Reshaping a minibinder for a DUF2703 protein

The target is a DUF2703 domain-containing protein, and the sequence used here may represent just one domain of it.

Target sequence: MKTLKIVWQRLVDERGKTCNRCGTTETAVEEAVQKLKRSLKELGIKVVLEKKTLRPSTFLKDPLESNRIWIAGEPIEQWLSATTNQSKCSSTCGDSDCRTVTIGGKTYEAIPAELIVKAGLLAGAQLLRGETPDACRPPAKSPEKNPGCCPSSSDCRK

Starting binder, 89 residues: DLRRIFEYILNNMEEMTLKELIRALRKIQKDYGDEMNPEMRILLRKLIRFLEIFADEFDPEVLKEIVKATLEEIIEEERRRRRRRRRRR

Computed backbone of the complex, before any changes:
Amino acid sequence: MKTLKIVWQRLVDERGKTCNRCGTTETAVEEAVQKLKRSLKELGIKVVLEKKTLRPSTFLKDPLESNRIWIAGEPIEQWLSATTNQSKCSSTCGDSDCRTVTIGGKTYEAIPAELIVKAGLLAGAQLLRGETPDACRPPAKSPEKNPGCCPSSSDCRK
Amino acid sequence: DLRRIFEYILNNMEEMTLKELIRALRKIQKDYGDEMNPEMRILLRKLIRFLEIFADEFDPEVLKEIVKATLEEIIEEERRRRRRRRRRR
Repeated sequence: MKTLKIVWQRLVDERGKTCNRCGTTETAVEEAVQKLKRSLKELGIKVVLEKKTLRPSTFLKDPLESNRIWIAGEPIEQWLSATTNQSKCSSTCGDSDCRTVTIGGKTYEAIPAELIVKAGLLAGAQLLRGETPDACRPPAKSPEKNPGCCPSSSDCRK
Repeated sequence: DLRRIFEYILNNMEEMTLKELIRALRKIQKDYGDEMNPEMRILLRKLIRFLEIFADEFDPEVLKEIVKATLEEIIEEERRRRRRRRRRR
């Protein structure tokens, strides 16, 4: 059985709350995951969402790590051919620049659910090919990948 | 042969509507299903069911990427099976 893992990382304040931008993103992620779970199960793909807390100390060093999404171990921007940009945060994020996503000249402070669904379906397609011999990727610069990438020559039985 | 048929679909998908693509896949399932590796036959069946249920819900271009990935996996698995049989001789 193949698993599509979606990770959403966000800064959480001392009361366990996120900023409005992250709150809007949470709604979009949850909606997208429900659509992906319902559809991709027909292809034998299990969808798992992990909500990851970014520590304030890490946020202070790198604010763009907040509100970051990975799908199948890759940044969502890679699936969407998007770029990461930034804009001023005016509230609980303090006096810092917060992550935005730019696609085709349009910038989103909170990525809409339909783009998360698009990225999830593209990643699902890649999972259907994940046992081809040429599917190996360089070690990711993102958080730890699941075992089985590249050393997965056992999956590439050439 | 079956590989040529799938390659024809892969090469012409951009010009096909999703409805035409589903029809073509169903015909292949009916005409050639028993010639396929059982796991790949099940995968084709799941693909057709997925498309029939979700064709109107998602972007056709994204759905075609799923079709492409599935057909490429079927073709590659058939190549692996032929190589295994030749080695045994």

The site is mostly helical. One stretch of the target presents Lys35, Arg38, Ser39, Glu42 and Leu43, and another presents Val117, Lys118, Leu121, Leu122, Ala125, Leu128 and Arg129. The binder meets them with its third and fourth helices and the connecting loop. All structures and binding outcomes here are computed predictions, not measurements.

Each round makes substitutions in the baseline, the best design so far. Substituted residues always belong to the binder, and their contact partners to the target.

Round 1. Phe50Tyr + Glu72Arg changes both helices. Phe50, in helix 3, rests against the target's Ser39, Glu42 and Leu43, while Glu72, in helix 4, forms a salt bridge with Arg129. The variant ranks far lower, with no reliable binding pose. The added hydroxyl may fit poorly, or the new arginine may repel Arg129.

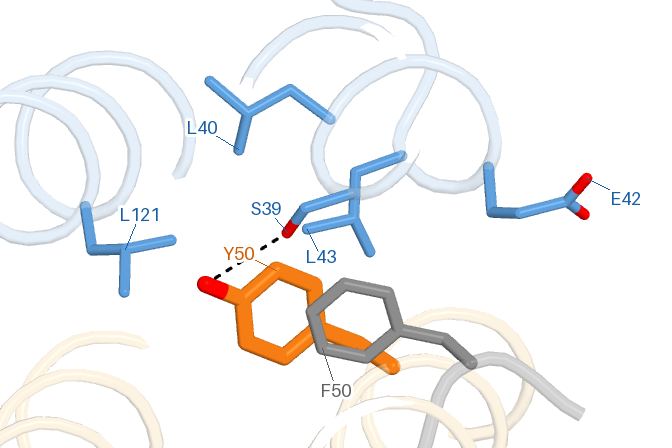
Phe50Tyr near target Ser39, Glu42 and Leu43, with the old side chain gray, the new one orange and target residues blue. Dashes in these pictures mark polar contacts in a single prediction; the text goes by what most predictions agree on, which may be fewer bonds.

Round 2. Phe54Ile + Ile66Leu alters a helix 3 ring lying against Arg38, Ser39 and Glu42, and a helix 4 side chain touching Leu121 and Ala125. The pair is expected to reduce affinity sharply. No convincing complex emerges. Both replacements are hydrophobic, which suggests that shape matters at one or both positions.

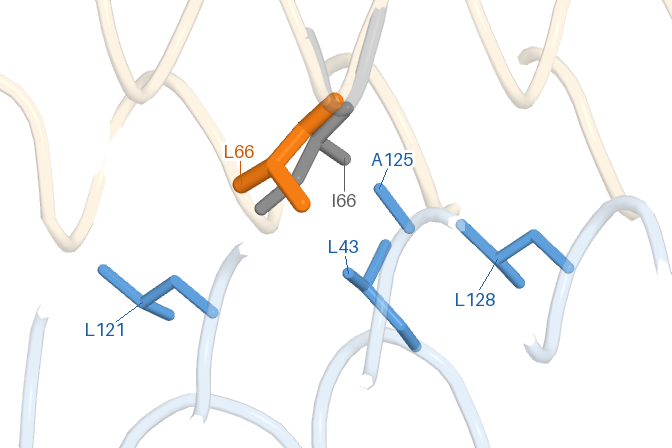
Ile66Leu, overlaid on the earlier design's pose, near target Leu43, Leu121, Ala125 and Leu128.

Round 3. Phe50Tyr + Phe58Lys combines the tyrosine with a change in the loop, where Phe58 covers Ser39, Val117 and Leu121. This ranks far below the baseline. The binder shifts, Tyr50 hydrogen-bonds to the backbone of Leu121, and Lys58 finds no stable partner. Binder residues Glu65 and Ala69 also lose their contacts. Lysine's charge is probably a poor match for the hydrophobic patch.

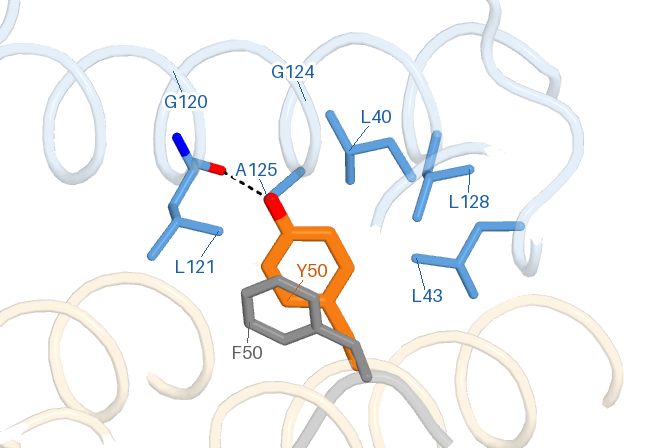
Phe50Tyr, with the old binder overlaid on the new pose, near target Leu40, Leu43, Leu121 and Ala125.

Round 4. Glu65Leu + Ile66Val changes neighbors in helix 4: Glu65 leans on Leu122, and Ile66 on Leu121 and Ala125. The result ranks lower. Leu65 keeps its contact, but Val66 only grazes Leu43, Leu121 and Ala125. Being one carbon shorter, valine may leave the space underfilled.

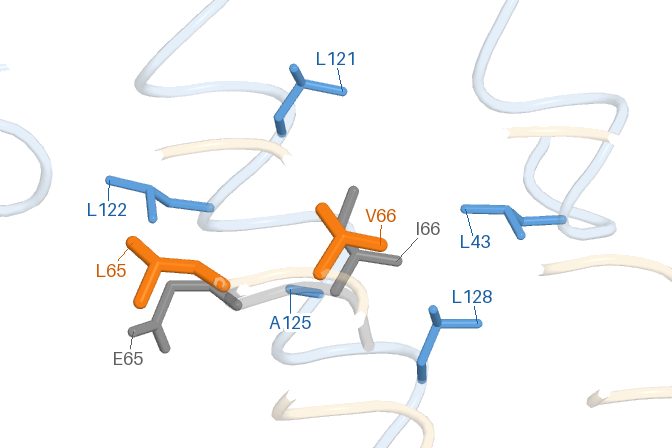
Glu65Leu + Ile66Val near target Leu43, Leu121, Leu122 and Ala125.

Round 5. Lys46Arg + Ile66Thr pairs a helix 3 lysine that just brushes Glu42 and Leu43 with the isoleucine on Leu121 and Ala125. Together they are expected to reduce affinity greatly, and the pose becomes uncertain. Threonine is the likelier cause, since it is both shorter and more polar in a hydrophobic setting.

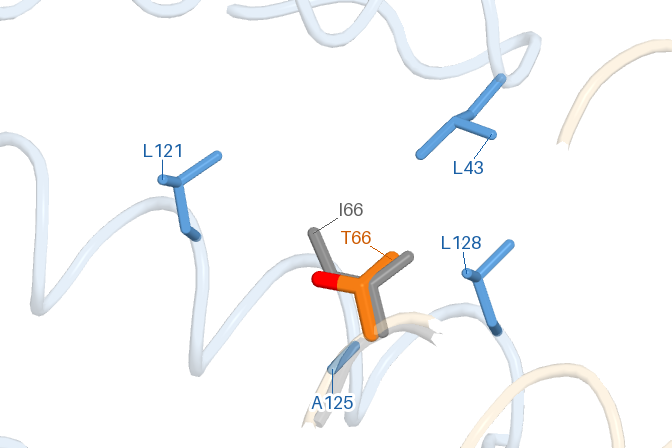
Ile66Thr, overlaid on the earlier design's pose, near target Leu43, Leu121 and Ala125.

Round 6. Arg49His + Phe58Tyr changes a helix 3 arginine in faint contact with Glu42, and the loop ring on Ser39, Val117 and Leu121. The baseline stays, as the variant ranks lower. His49 remains marginal, while Tyr58 preserves the packing and adds a hydrogen bond to Ser39. These contacts do not explain the drop, though losing positive charge near Glu42 could contribute.

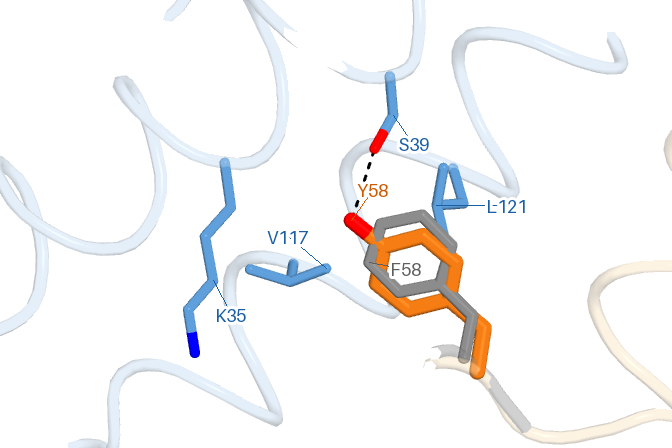
Phe58Tyr near target Lys35, Ser39, Val117 and Leu121.

Round 7. Phe54Tyr + Ala69Gln alters the ring beside Arg38, Ser39 and Glu42, and a small helix 4 residue against Ala125 and Arg129. The combination is expected to enhance affinity and becomes the baseline. Tyr54 packs against Ser39, while Gln69 keeps alanine's contacts and adds a hydrogen bond to Arg129. The amide's reach is a plausible benefit, but either substitution could be responsible.

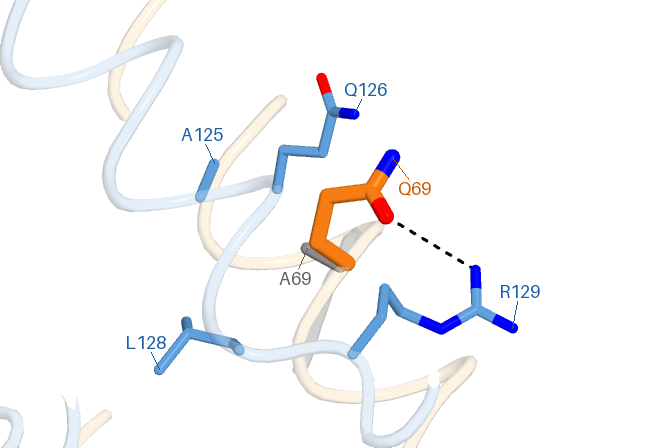
Ala69Gln near target Ala125, Gln126, Leu128 and Arg129.

Round 8. Phe50Ile + Ile66Ala shrinks the residues facing Leu43 and Leu121, respectively. The design ranks much lower and has no dependable pose. Removing hydrophobic bulk from both helices probably leaves too little to seat the binder.

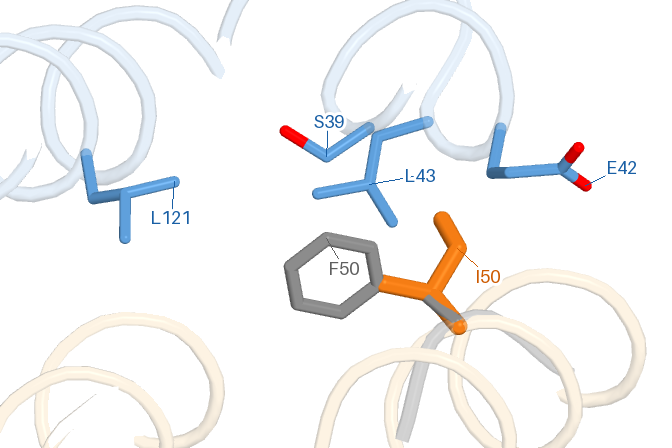
Phe50Ile, overlaid on the earlier design's pose, near target Ser39, Glu42, Leu43 and Leu121.

Round 9. Phe50Asn + Phe58Ile replaces two rings flanking Ser39, one reaching Leu43 and the other Val117 and Leu121. This is expected to reduce affinity substantially. The binder's placement is unresolved, perhaps because neither a small amide nor a branched chain reproduces a ring's broad face.

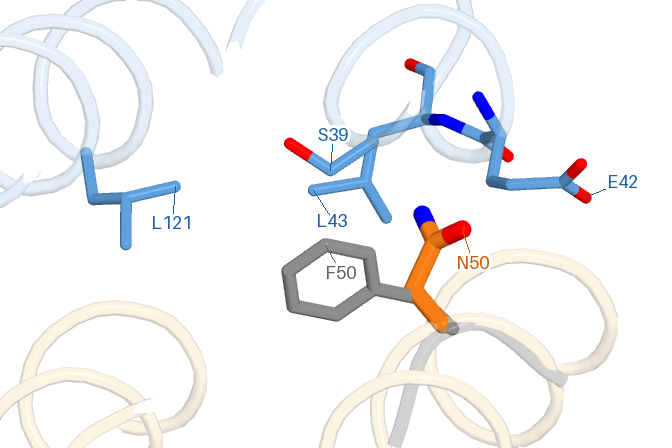
Phe50Asn, overlaid on the earlier design's pose, near target Ser39, Glu42, Leu43 and Leu121.

Round 10. Tyr54Gln + Phe58Leu swaps the tyrosine on Ser39 and the loop residue over Val117 and Leu121. The pair ranks far lower, without a trustworthy pose. Leucine retains hydrophobicity and glutamine can hydrogen-bond, so the missing ingredient may be aromatic shape.

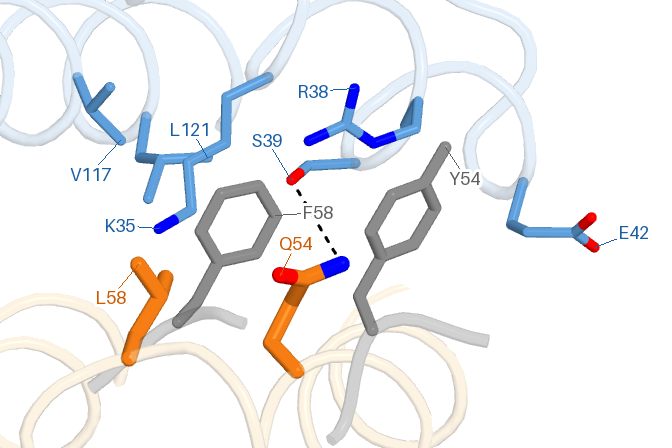
Tyr54Gln + Phe58Leu near target Arg38, Ser39, Val117 and Leu121.

Round 11. Phe50Val + Tyr54Leu changes both helix 3 rings that touch Ser39. The variant ranks well below the baseline. Val50 reaches only Leu43 and Leu54 still meets Ser39, but the binder moves. It gains contacts around the target's Leu128 and Glu131 while losing others, including the salt bridge that its Arg49 now makes with Glu42 in the baseline. The rings may help hold the helix in register.

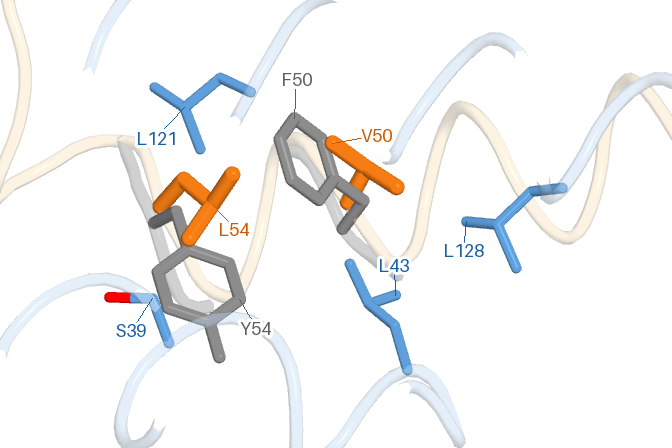
Phe50Val + Tyr54Leu, with the old binder overlaid on the new pose, near target Ser39, Leu43, Leu121 and Leu128.

Round 12. Glu72Ile + Glu73Arg replaces two helix 4 glutamates, each packing against Arg129 and forming a salt bridge with it. The pair ranks higher and is carried forward as the baseline. Both new residues still lie against Arg129, Arg73 hydrogen-bonds to the backbone of Leu128, and the binder's Glu76 takes over the salt bridge. Arg129 may be better served by a mix of packing and charge pairing than by clustered acids.

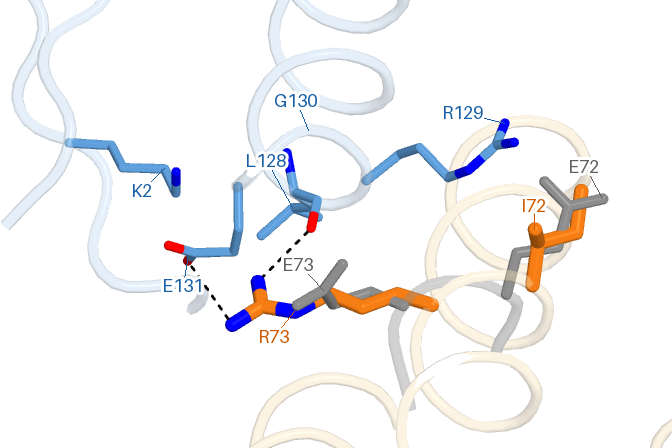
Glu72Ile + Glu73Arg near target Lys2, Leu128, Arg129 and Glu131.

Round 13. Glu57Trp + Val62Gln changes a helix 3 salt bridge to Arg38 and a helix 4 contact with Lys118, Leu121 and Leu122. A large reduction in affinity is expected. The pose shifts, with Trp57 lying against Lys35 and Arg38 and Gln62 missing Leu122. The lost charge pair, the longer side chain at 62, or both could be the cause.

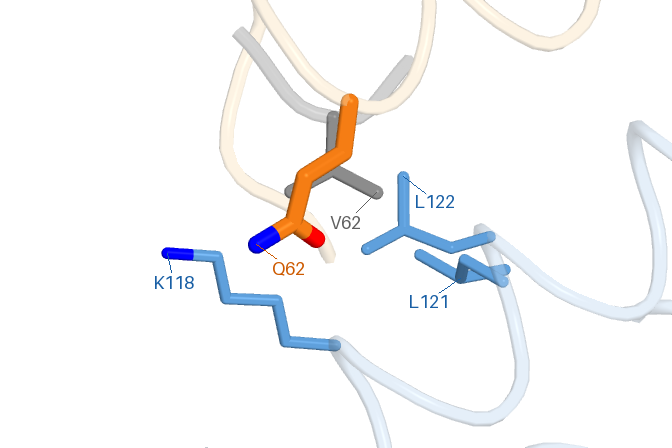
Val62Gln near target Lys118, Leu121 and Leu122.

Round 14. Phe58Tyr + Val62Thr adds hydroxyls to two residues that share Leu121. The ranking is about the same, so the baseline stands. Tyr58 hydrogen-bonds to Ser39, and Thr62 retains Leu121 and Leu122 but loses Lys118. Both keep roughly their old shapes, which may explain the tolerance.

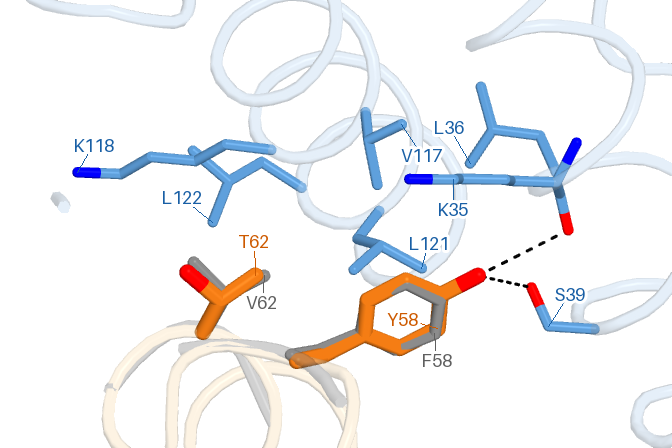
Phe58Tyr + Val62Thr near target Ser39, Val117, Lys118, Leu121 and Leu122.

Round 15. Arg49Lys + Tyr54Trp alters the salt bridge to Glu42 and the tyrosine on Ser39, which in this baseline also hydrogen-bonds to the backbone of Arg38. Expected affinity hardly changes, and neither substitution is kept. Lys49 preserves the bridge, Trp54 packs against Arg38 and Ser39, and the binder's Glu57 and Phe58 gain contacts with Lys35. Extra packing may offset the lost hydrogen bond.

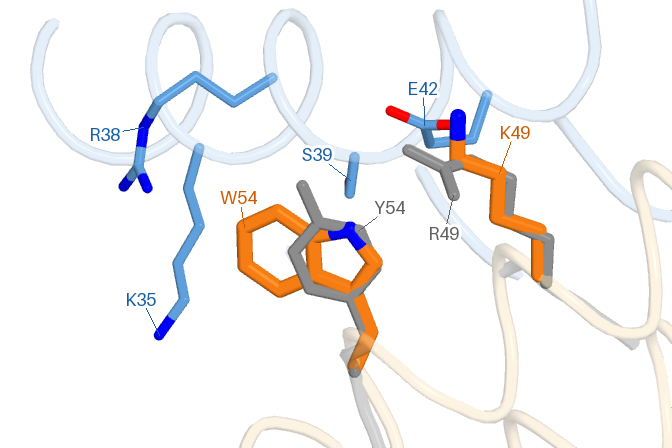
Arg49Lys + Tyr54Trp near target Lys35, Arg38, Ser39 and Glu42.

Round 16. Ile5Ser + Phe58Tyr joins a helix 1 residue with no lasting target contact to the loop ring on Ser39, Val117 and Leu121. The variant ranks about level and is set aside. Ser5 makes no lasting contact either, so this is the cleanest view of Tyr58: its hydrogen bond to Ser39 seems to add little. That points toward Arg49His in round 6, although the baseline differed then.

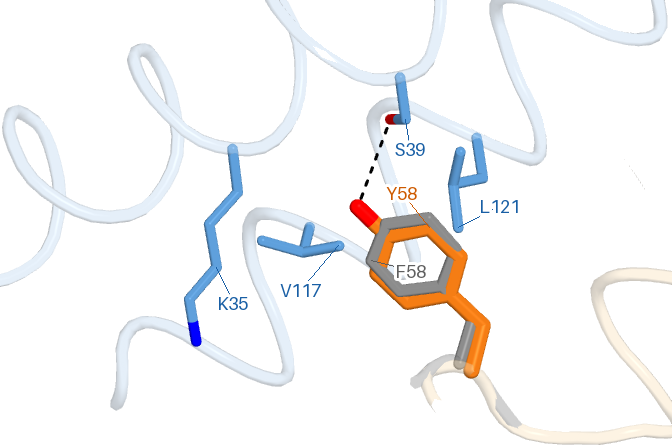
Phe58Tyr near target Lys35, Ser39, Val117 and Leu121.

Round 17. Glu65Ile + Arg73Asn changes the residue on Leu122 and the arginine touching Arg129 and the backbone of Leu128. Affinity is expected to stay similar, leaving the baseline in place. Both replacements retain those contacts, though the binder's Glu76 loses its salt bridge. Position 73 may need a hydrogen-bond donor more than a positive charge.

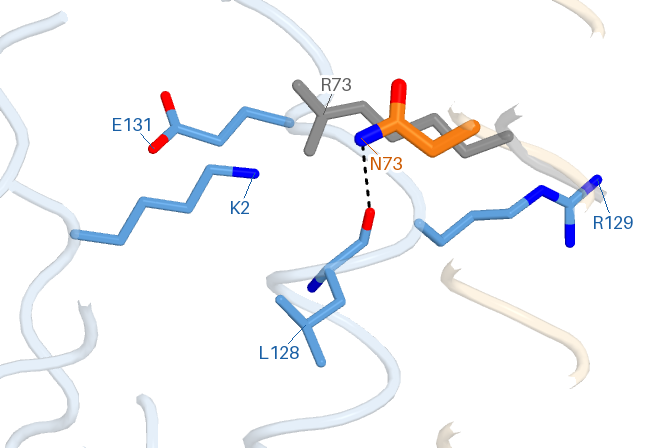
Arg73Asn near target Lys2, Leu128, Arg129 and Glu131.

The best design comes from round 12 and carries Phe54Tyr + Ala69Gln + Glu72Ile + Glu73Arg. It ranks far higher than the start, with a confidently predicted interface.

Final sequence: DLRRIFEYILNNMEEMTLKELIRALRKIQKDYGDEMNPEMRILLRKLIRFLEIYADEFDPEVLKEIVKQTLIRIIEEERRRRRRRRRRR

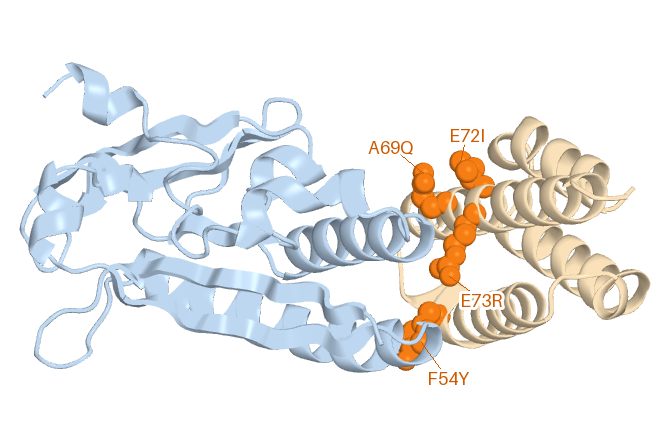
The final complex, with the target pale blue, the binder pale orange and side chains that differ from the start as orange spheres.

So what does this target want? Since every substitution comes with a partner, individual preferences are inferences. The predictions favor an aromatic cluster around the target's Ser39: phenylalanine at binder position 50 against Leu43, tyrosine or tryptophan at 54, and phenylalanine or tyrosine at 58 over Val117 and Leu121. Beside it, they favor isoleucine at 66 against Leu121 and Ala125, and a compact valine or threonine at 62. Position 65 appears more permissive.

At the edges, the predictions favor a positive residue at 49 for the target's Glu42 and glutamate at 57 for Arg38. Around Arg129, they favor glutamine at 69, isoleucine at 72 and a donor at 73 for the Leu128 backbone, with the binder's Glu76 available for a salt bridge. They argue against replacing Phe50 or Ile66, even conservatively, and against giving up the ring at 54 or 58.